Fitting an antibody Fv to an addiction module antitoxin

A site that mixes hydrophobic side chains, acidic groups and exposed backbone poses a chemical problem: a binder must cover the nonpolar parts while replacing the hydrogen bonds that the polar parts made with water. Here the site belonged to an addiction module antitoxin from Gammaproteobacteria, and the binder was an antibody Fv. The structures, and each mutation's effect on binding, were computed rather than measured.

Target sequence: MNINFTDEFRQHVRRLGRRYRSIRGDLTSLLEQLEAGETPGDQIQGTGYTVYKARVKNSDARRGKTGGYRVIYYIQTESSVTLLAMYSKSDQADIGVEAVRRILGHHLERN

Starting Fv: VH: QVQLQQSGTELVMPGASVKMSCKASGYTFTKHFMHWVKQRPGQGLEWIGSIHPGLGVASHNEKFKGKATLTVDESSSTAYMQLSSLTSEDSAVYFCSRVAELTTAMAYWGQGTSVTVSS VL: DIVLTQSPAILSVSPGERVSFSCRASQNVGNKLHWYQQRTNESPRLIIKYATTLHSGIPSRFSGSGSGTDFTLSINSVESEDIADYYCQQSKSSPKTFGGGTKLELK

Numbering is sequential along each chain, and binder residues are marked VH or VL. Each mutant was made from, and compared with, the best design so far, called the reference.

The first mutant was VH Phe33→Leu/Gly54→His. The phenylalanine had rested against target Thr28, Leu31, Glu32 and Glu35, and the glycine backbone had hydrogen-bonded to target Arg10. The mutant was predicted to bind far less tightly than the reference. The leucine lost Thr28, while the histidine bonded to Arg10 and touched target Phe5. Poorer coverage of the helix may have been responsible, although the two mutations were not separated.

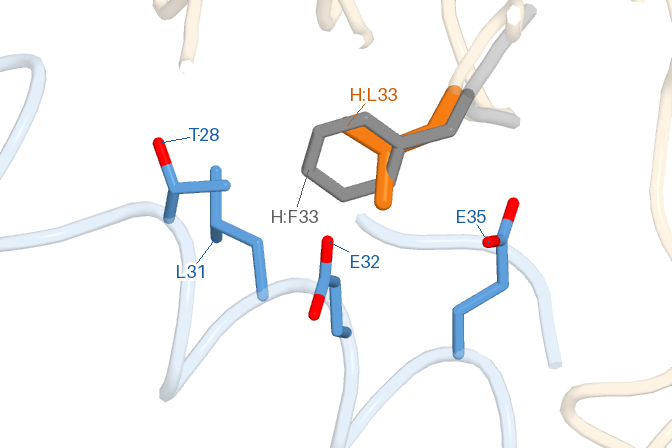
VH Phe33→Leu beside target Thr28, Leu31, Glu32 and Glu35, with the old side chain gray, the new one orange and the target residues blue. Throughout, dashed lines are the polar contacts of just the one model drawn; the text counts only contacts that most of the models share.

VH Ser59→Ile replaced a serine that lay against target Thr28. Predicted engagement with the target fell sharply. No reliable pose emerged, so contacts could not explain the result; the larger side chain may have lacked room.

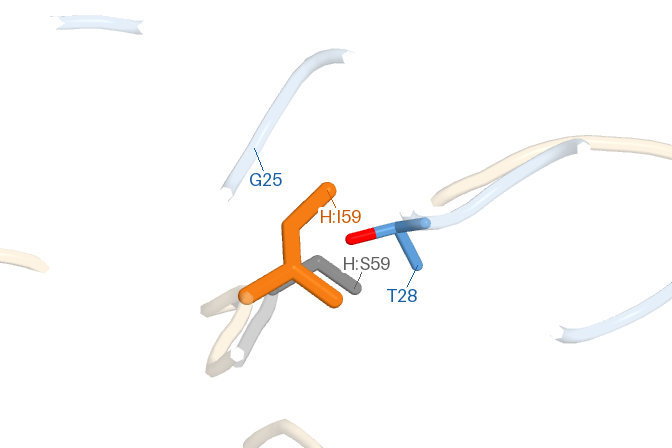
VH Ser59→Ile with target Gly25 and Thr28.

VH Gly54→Asn changed only the glycine whose backbone bonded to target Arg10. The model estimated that binding was about the same. The asparagine bonded to Arg10 and touched target Phe5, and VH Leu55 gained target Phe9 and Arg10, but VH His52 lost target Ile3. Gains and losses perhaps cancelled, and the glycine was retained.

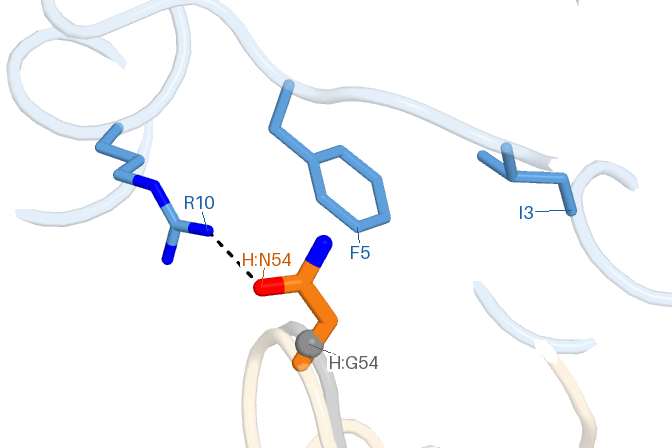
VH Gly54→Asn with target Ile3, Phe5 and Arg10.

VH Leu55→Phe/Leu102→Pro altered leucines that touched target Phe5 and Met1, respectively. With both mutations in the sequence, affinity was expected to be much lower. The complex could not be modelled with confidence. Either a bulky ring or proline's constraint on the backbone might have disturbed the loops.

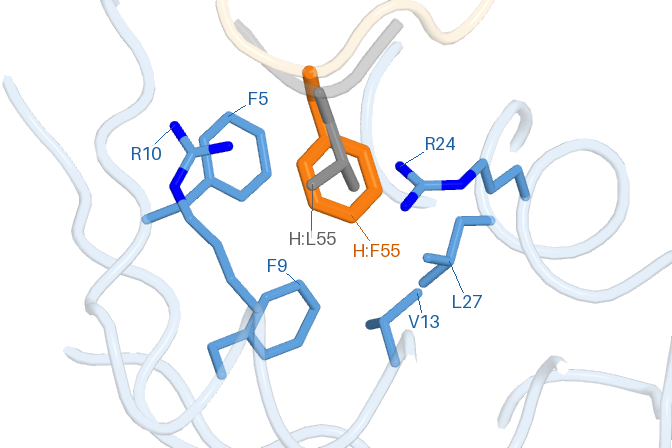
VH Leu55→Phe with target Phe5, Phe9, Arg10, Val13, Arg24 and Leu27.

VH Leu102→Asn put an amide in place of the CDR-H3 leucine beside target Met1. Computed against the reference, the outcome was favorable for binding. The asparagine still touched Met1, hydrogen-bonded to its backbone and reached target Gly37. This spot at the target's amino terminus was probably ill suited to a large hydrophobic group. The mutant became the reference.

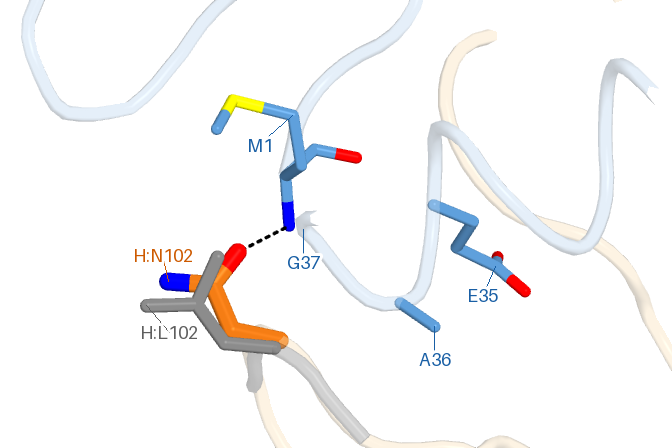
VH Leu102→Asn with target Met1, Glu35, Ala36 and Gly37.

VH Gly56→Ile/Thr104→Asp changed residues that only grazed target Arg24 and Ala36, respectively. With this pair, the Fv ranked above the reference in predicted binding, and both mutations were carried forward. The contacts did not explain the gain: the isoleucine still only grazed Arg24, the aspartate sat near the like charge of target Glu38, and VH Asn102 lost target Gly37.

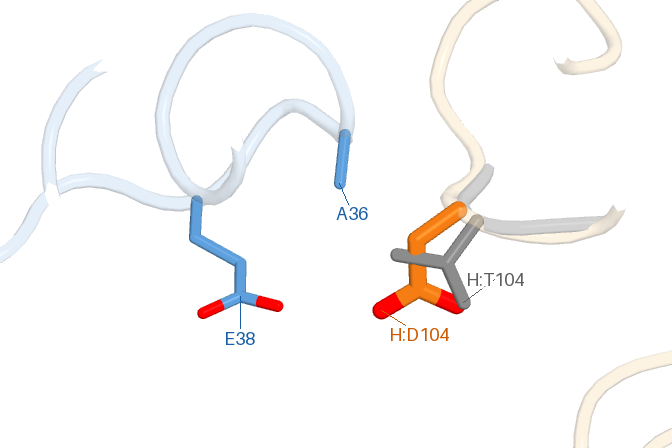
VH Thr104→Asp with target Ala36 and Glu38.

VH Asn102→Gly removed the side chain that touched target Met1 and bonded to its backbone. The mutant was predicted to bind about as well as the reference. The glycine merely brushed target Met1, Glu35, Ala36 and Gly37, which suggested that the earlier gain owed more to removing leucine than to adding a hydrogen bond. The asparagine was kept.

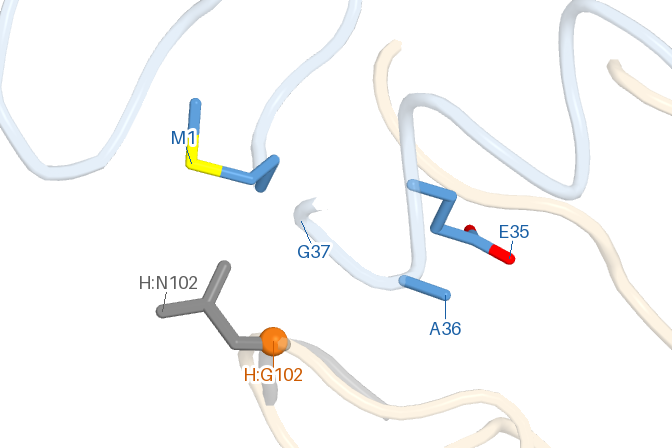
VH Asn102→Gly with target Met1, Glu35, Ala36 and Gly37.

VH His52→Glu/Thr103→Glu replaced a histidine lying on target Ile3 and Phe5 and a threonine at the fringe of target Glu35 and Ala36. Modelled engagement weakened greatly. The Fv took a different pose, in which VH Glu52 touched Phe5 and formed a salt bridge with target Arg10, while VH Glu103 skimmed target Asn2 and Ser79. Carboxylates were probably unwelcome beside the original hydrophobic and acidic neighbors, though neither mutation could be blamed alone.

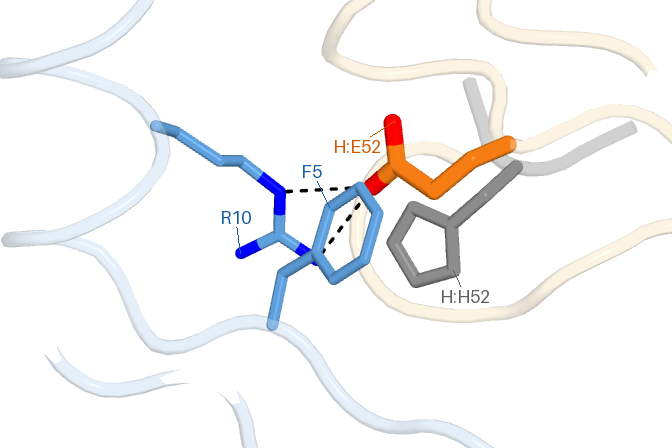
VH His52→Glu with target Phe5 and Arg10, the old binder laid onto the new pose.

VH Lys31→Ser/His52→Phe changed the same histidine, along with a lysine that touched target Asn2, paired with the Ile3 backbone and hydrogen-bonded to Asn4. The model estimated that binding improved. The serine kept those contacts and added packing and another hydrogen bond at Ile3. The phenylalanine covered target Ile3, Phe5 and Leu31, and VH Leu55 gained target Phe9 and Leu31. VH Gly54 lost its bond to target Arg10, while VH Asp104 no longer lay close to target Glu38. A closer fit to the strand and fuller hydrophobic burial may both have helped, and the pair entered the reference.

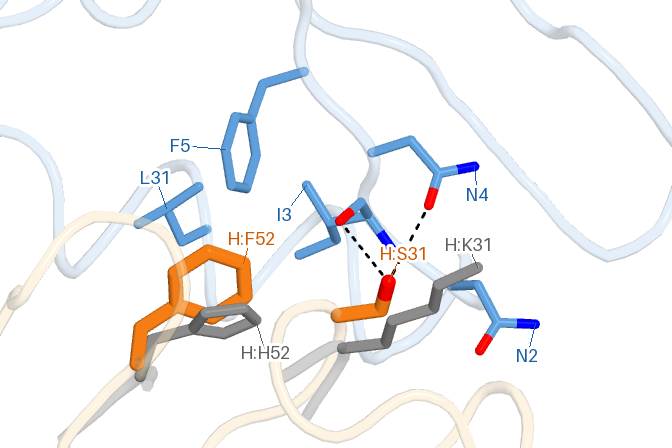
VH Lys31→Ser/His52→Phe with target Asn2, Ile3, Asn4, Phe5 and Leu31.

VH Phe52→Val/Thr103→Trp exchanged the ring on target Ile3, Phe5 and Leu31 and the threonine near target Glu35 and Ala36. Once both were in place, predicted affinity was lower. The valine scarcely reached Leu31, and the tryptophan remained as peripheral as the threonine. VH Leu55 traded Leu31 for target Val13. Valine was probably too short to cover the patch, although the tryptophan may also have mattered.

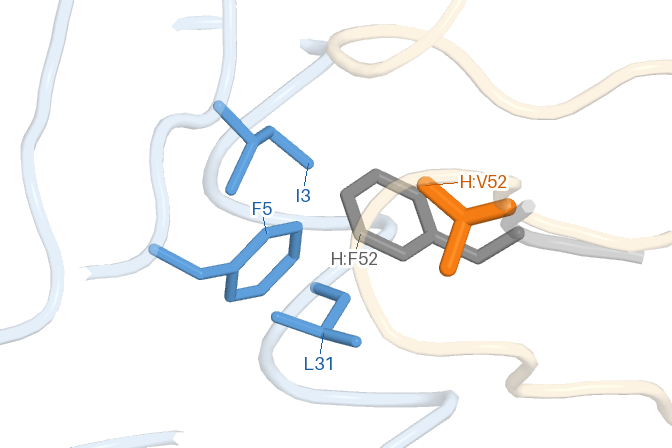
VH Phe52→Val with target Ile3, Phe5 and Leu31.

VH Ser59→Thr added a methyl group to a serine that by now only brushed target Thr28. The computed comparison with the reference was essentially flat. The threonine hydrogen-bonded to Thr28, perhaps merely replacing a bond to water. The position seemed to accept small hydroxyl residues more readily than isoleucine, and the serine stayed.

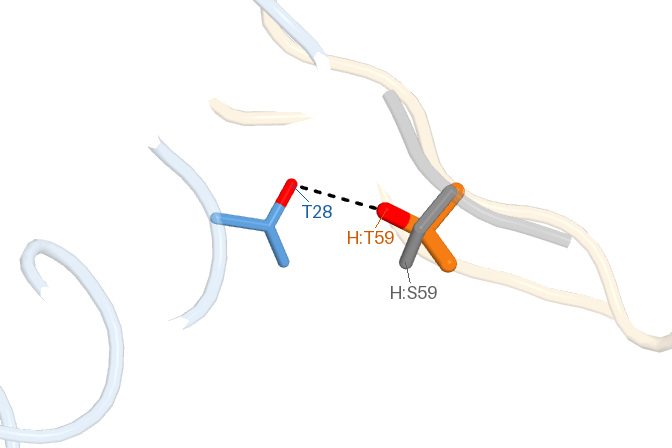
VH Ser59→Thr with target Thr28.

VH His32→Tyr/Leu55→Ala replaced a histidine hydrogen-bonded to target Asn2 and Glu35 and a leucine nestled against target Phe5, Phe9 and Leu31. The Fv ranked below the reference in predicted binding. The tyrosine lost the bond to Glu35, and the alanine lost Phe9 and Leu31 while keeping a backbone bond to target Arg24. VH Asp104 also approached target Glu38 again. Any of these changes could have contributed.

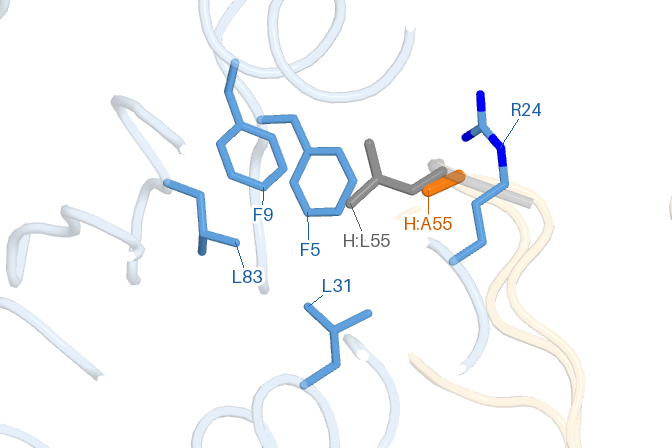
VH Leu55→Ala with target Phe5, Phe9, Arg24, Leu31 and Leu83.

VH Phe33→Asn changed only the ring spanning target Thr28, Leu31, Glu32 and Glu35. The mutant was expected to bind less tightly than the reference. The asparagine kept just the backbone hydrogen bond to Glu35, and VH His32, Leu55 and Asn102 each lost some packing. The ring apparently both covered the helix and helped to seat the surrounding loops.

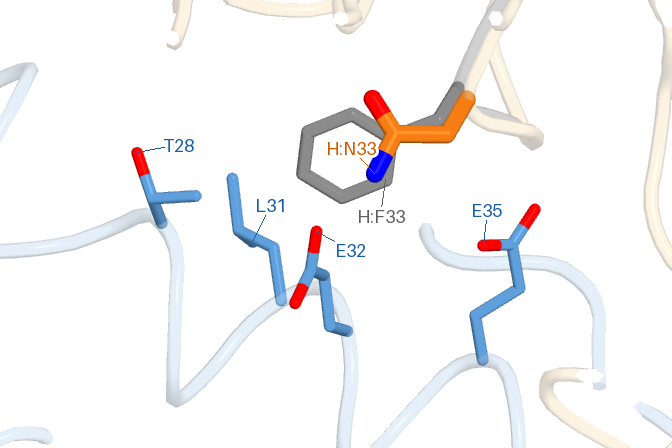
VH Phe33→Asn with target Thr28, Leu31, Glu32 and Glu35.

VH Ser31→Thr/Leu55→Ile altered the serine along target Asn2, Ile3 and Asn4 and the leucine on target Phe5, Phe9 and Leu31. Predicted engagement held roughly steady, and the reference was retained. The threonine preserved the backbone pairing with Ile3 and bonded to Asn2 instead of Asn4, while the isoleucine exchanged Leu31 for target Val13. Similar side chains seemed able to do similar work, even as nearby contacts shifted.

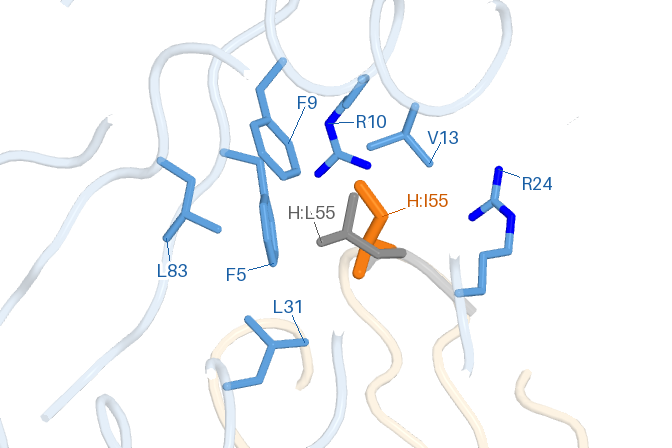
VH Leu55→Ile with target Phe5, Phe9, Arg10, Val13, Arg24, Leu31 and Leu83.

VH Thr103→Ser/Asp104→Ser changed residues that both skirted target Ala36, the threonine also lying near Glu35. The model estimated little change in binding, and the mutations were not adopted. Both serines remained marginal to the interface, which suggested that neither the threonine's methyl group nor the aspartate's charge was needed.

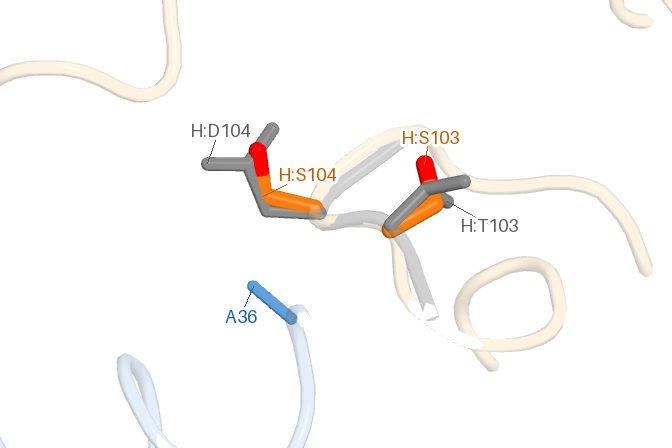
VH Thr103→Ser/Asp104→Ser with target Ala36.

The best design overall carried VH Lys31→Ser/His52→Phe/Gly56→Ile/Leu102→Asn/Thr104→Asp. It was predicted to bind far better than the starting Fv, and its interface was modelled with confidence.

Final Fv: VH: QVQLQQSGTELVMPGASVKMSCKASGYTFTSHFMHWVKQRPGQGLEWIGSIFPGLIVASHNEKFKGKATLTVDESSSTAYMQLSSLTSEDSAVYFCSRVAENTDAMAYWGQGTSVTVSS VL: DIVLTQSPAILSVSPGERVSFSCRASQNVGNKLHWYQQRTNESPRLIIKYATTLHSGIPSRFSGSGSGTDFTLSINSVESEDIADYYCQQSKSSPKTFGGGTKLELK

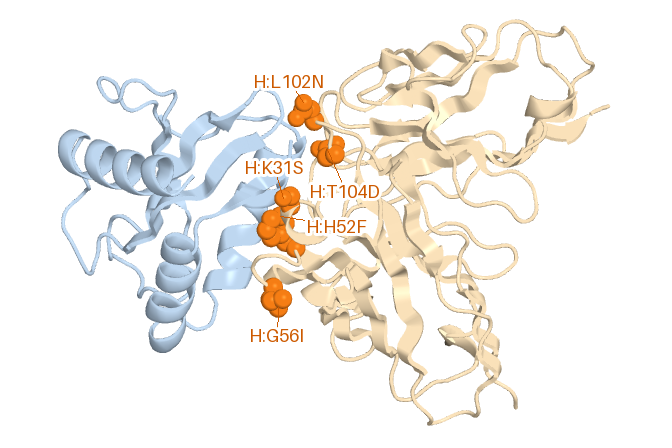
The final complex, with the target pale blue, the binder pale orange and the side chains that differ from the start as orange spheres.

Taken together, the predictions favored a hydrophobic center over target Ile3, Phe5, Phe9 and Leu31, built from phenylalanines at VH 33 and 52 and leucine or isoleucine at VH 55, with VH Val57 alongside. Around it they favored polar partners: serine or threonine at VH 31 against the target strand, VH His32 between target Asn2 and Glu35, and asparagine or glycine in preference to leucine at VH 102. VL Lys32 and Lys96 formed salt bridges with target Glu38 and Glu32, respectively, but were never varied.

The predictions disfavored asparagine at VH 33 and isoleucine at VH 59. On the less certain evidence of paired mutations, they also argued against shrinking the hydrophobic side chains at VH 33, 52 or 55, placing glutamates at VH 52 and 103, or combining phenylalanine at VH 55 with proline at VH 102.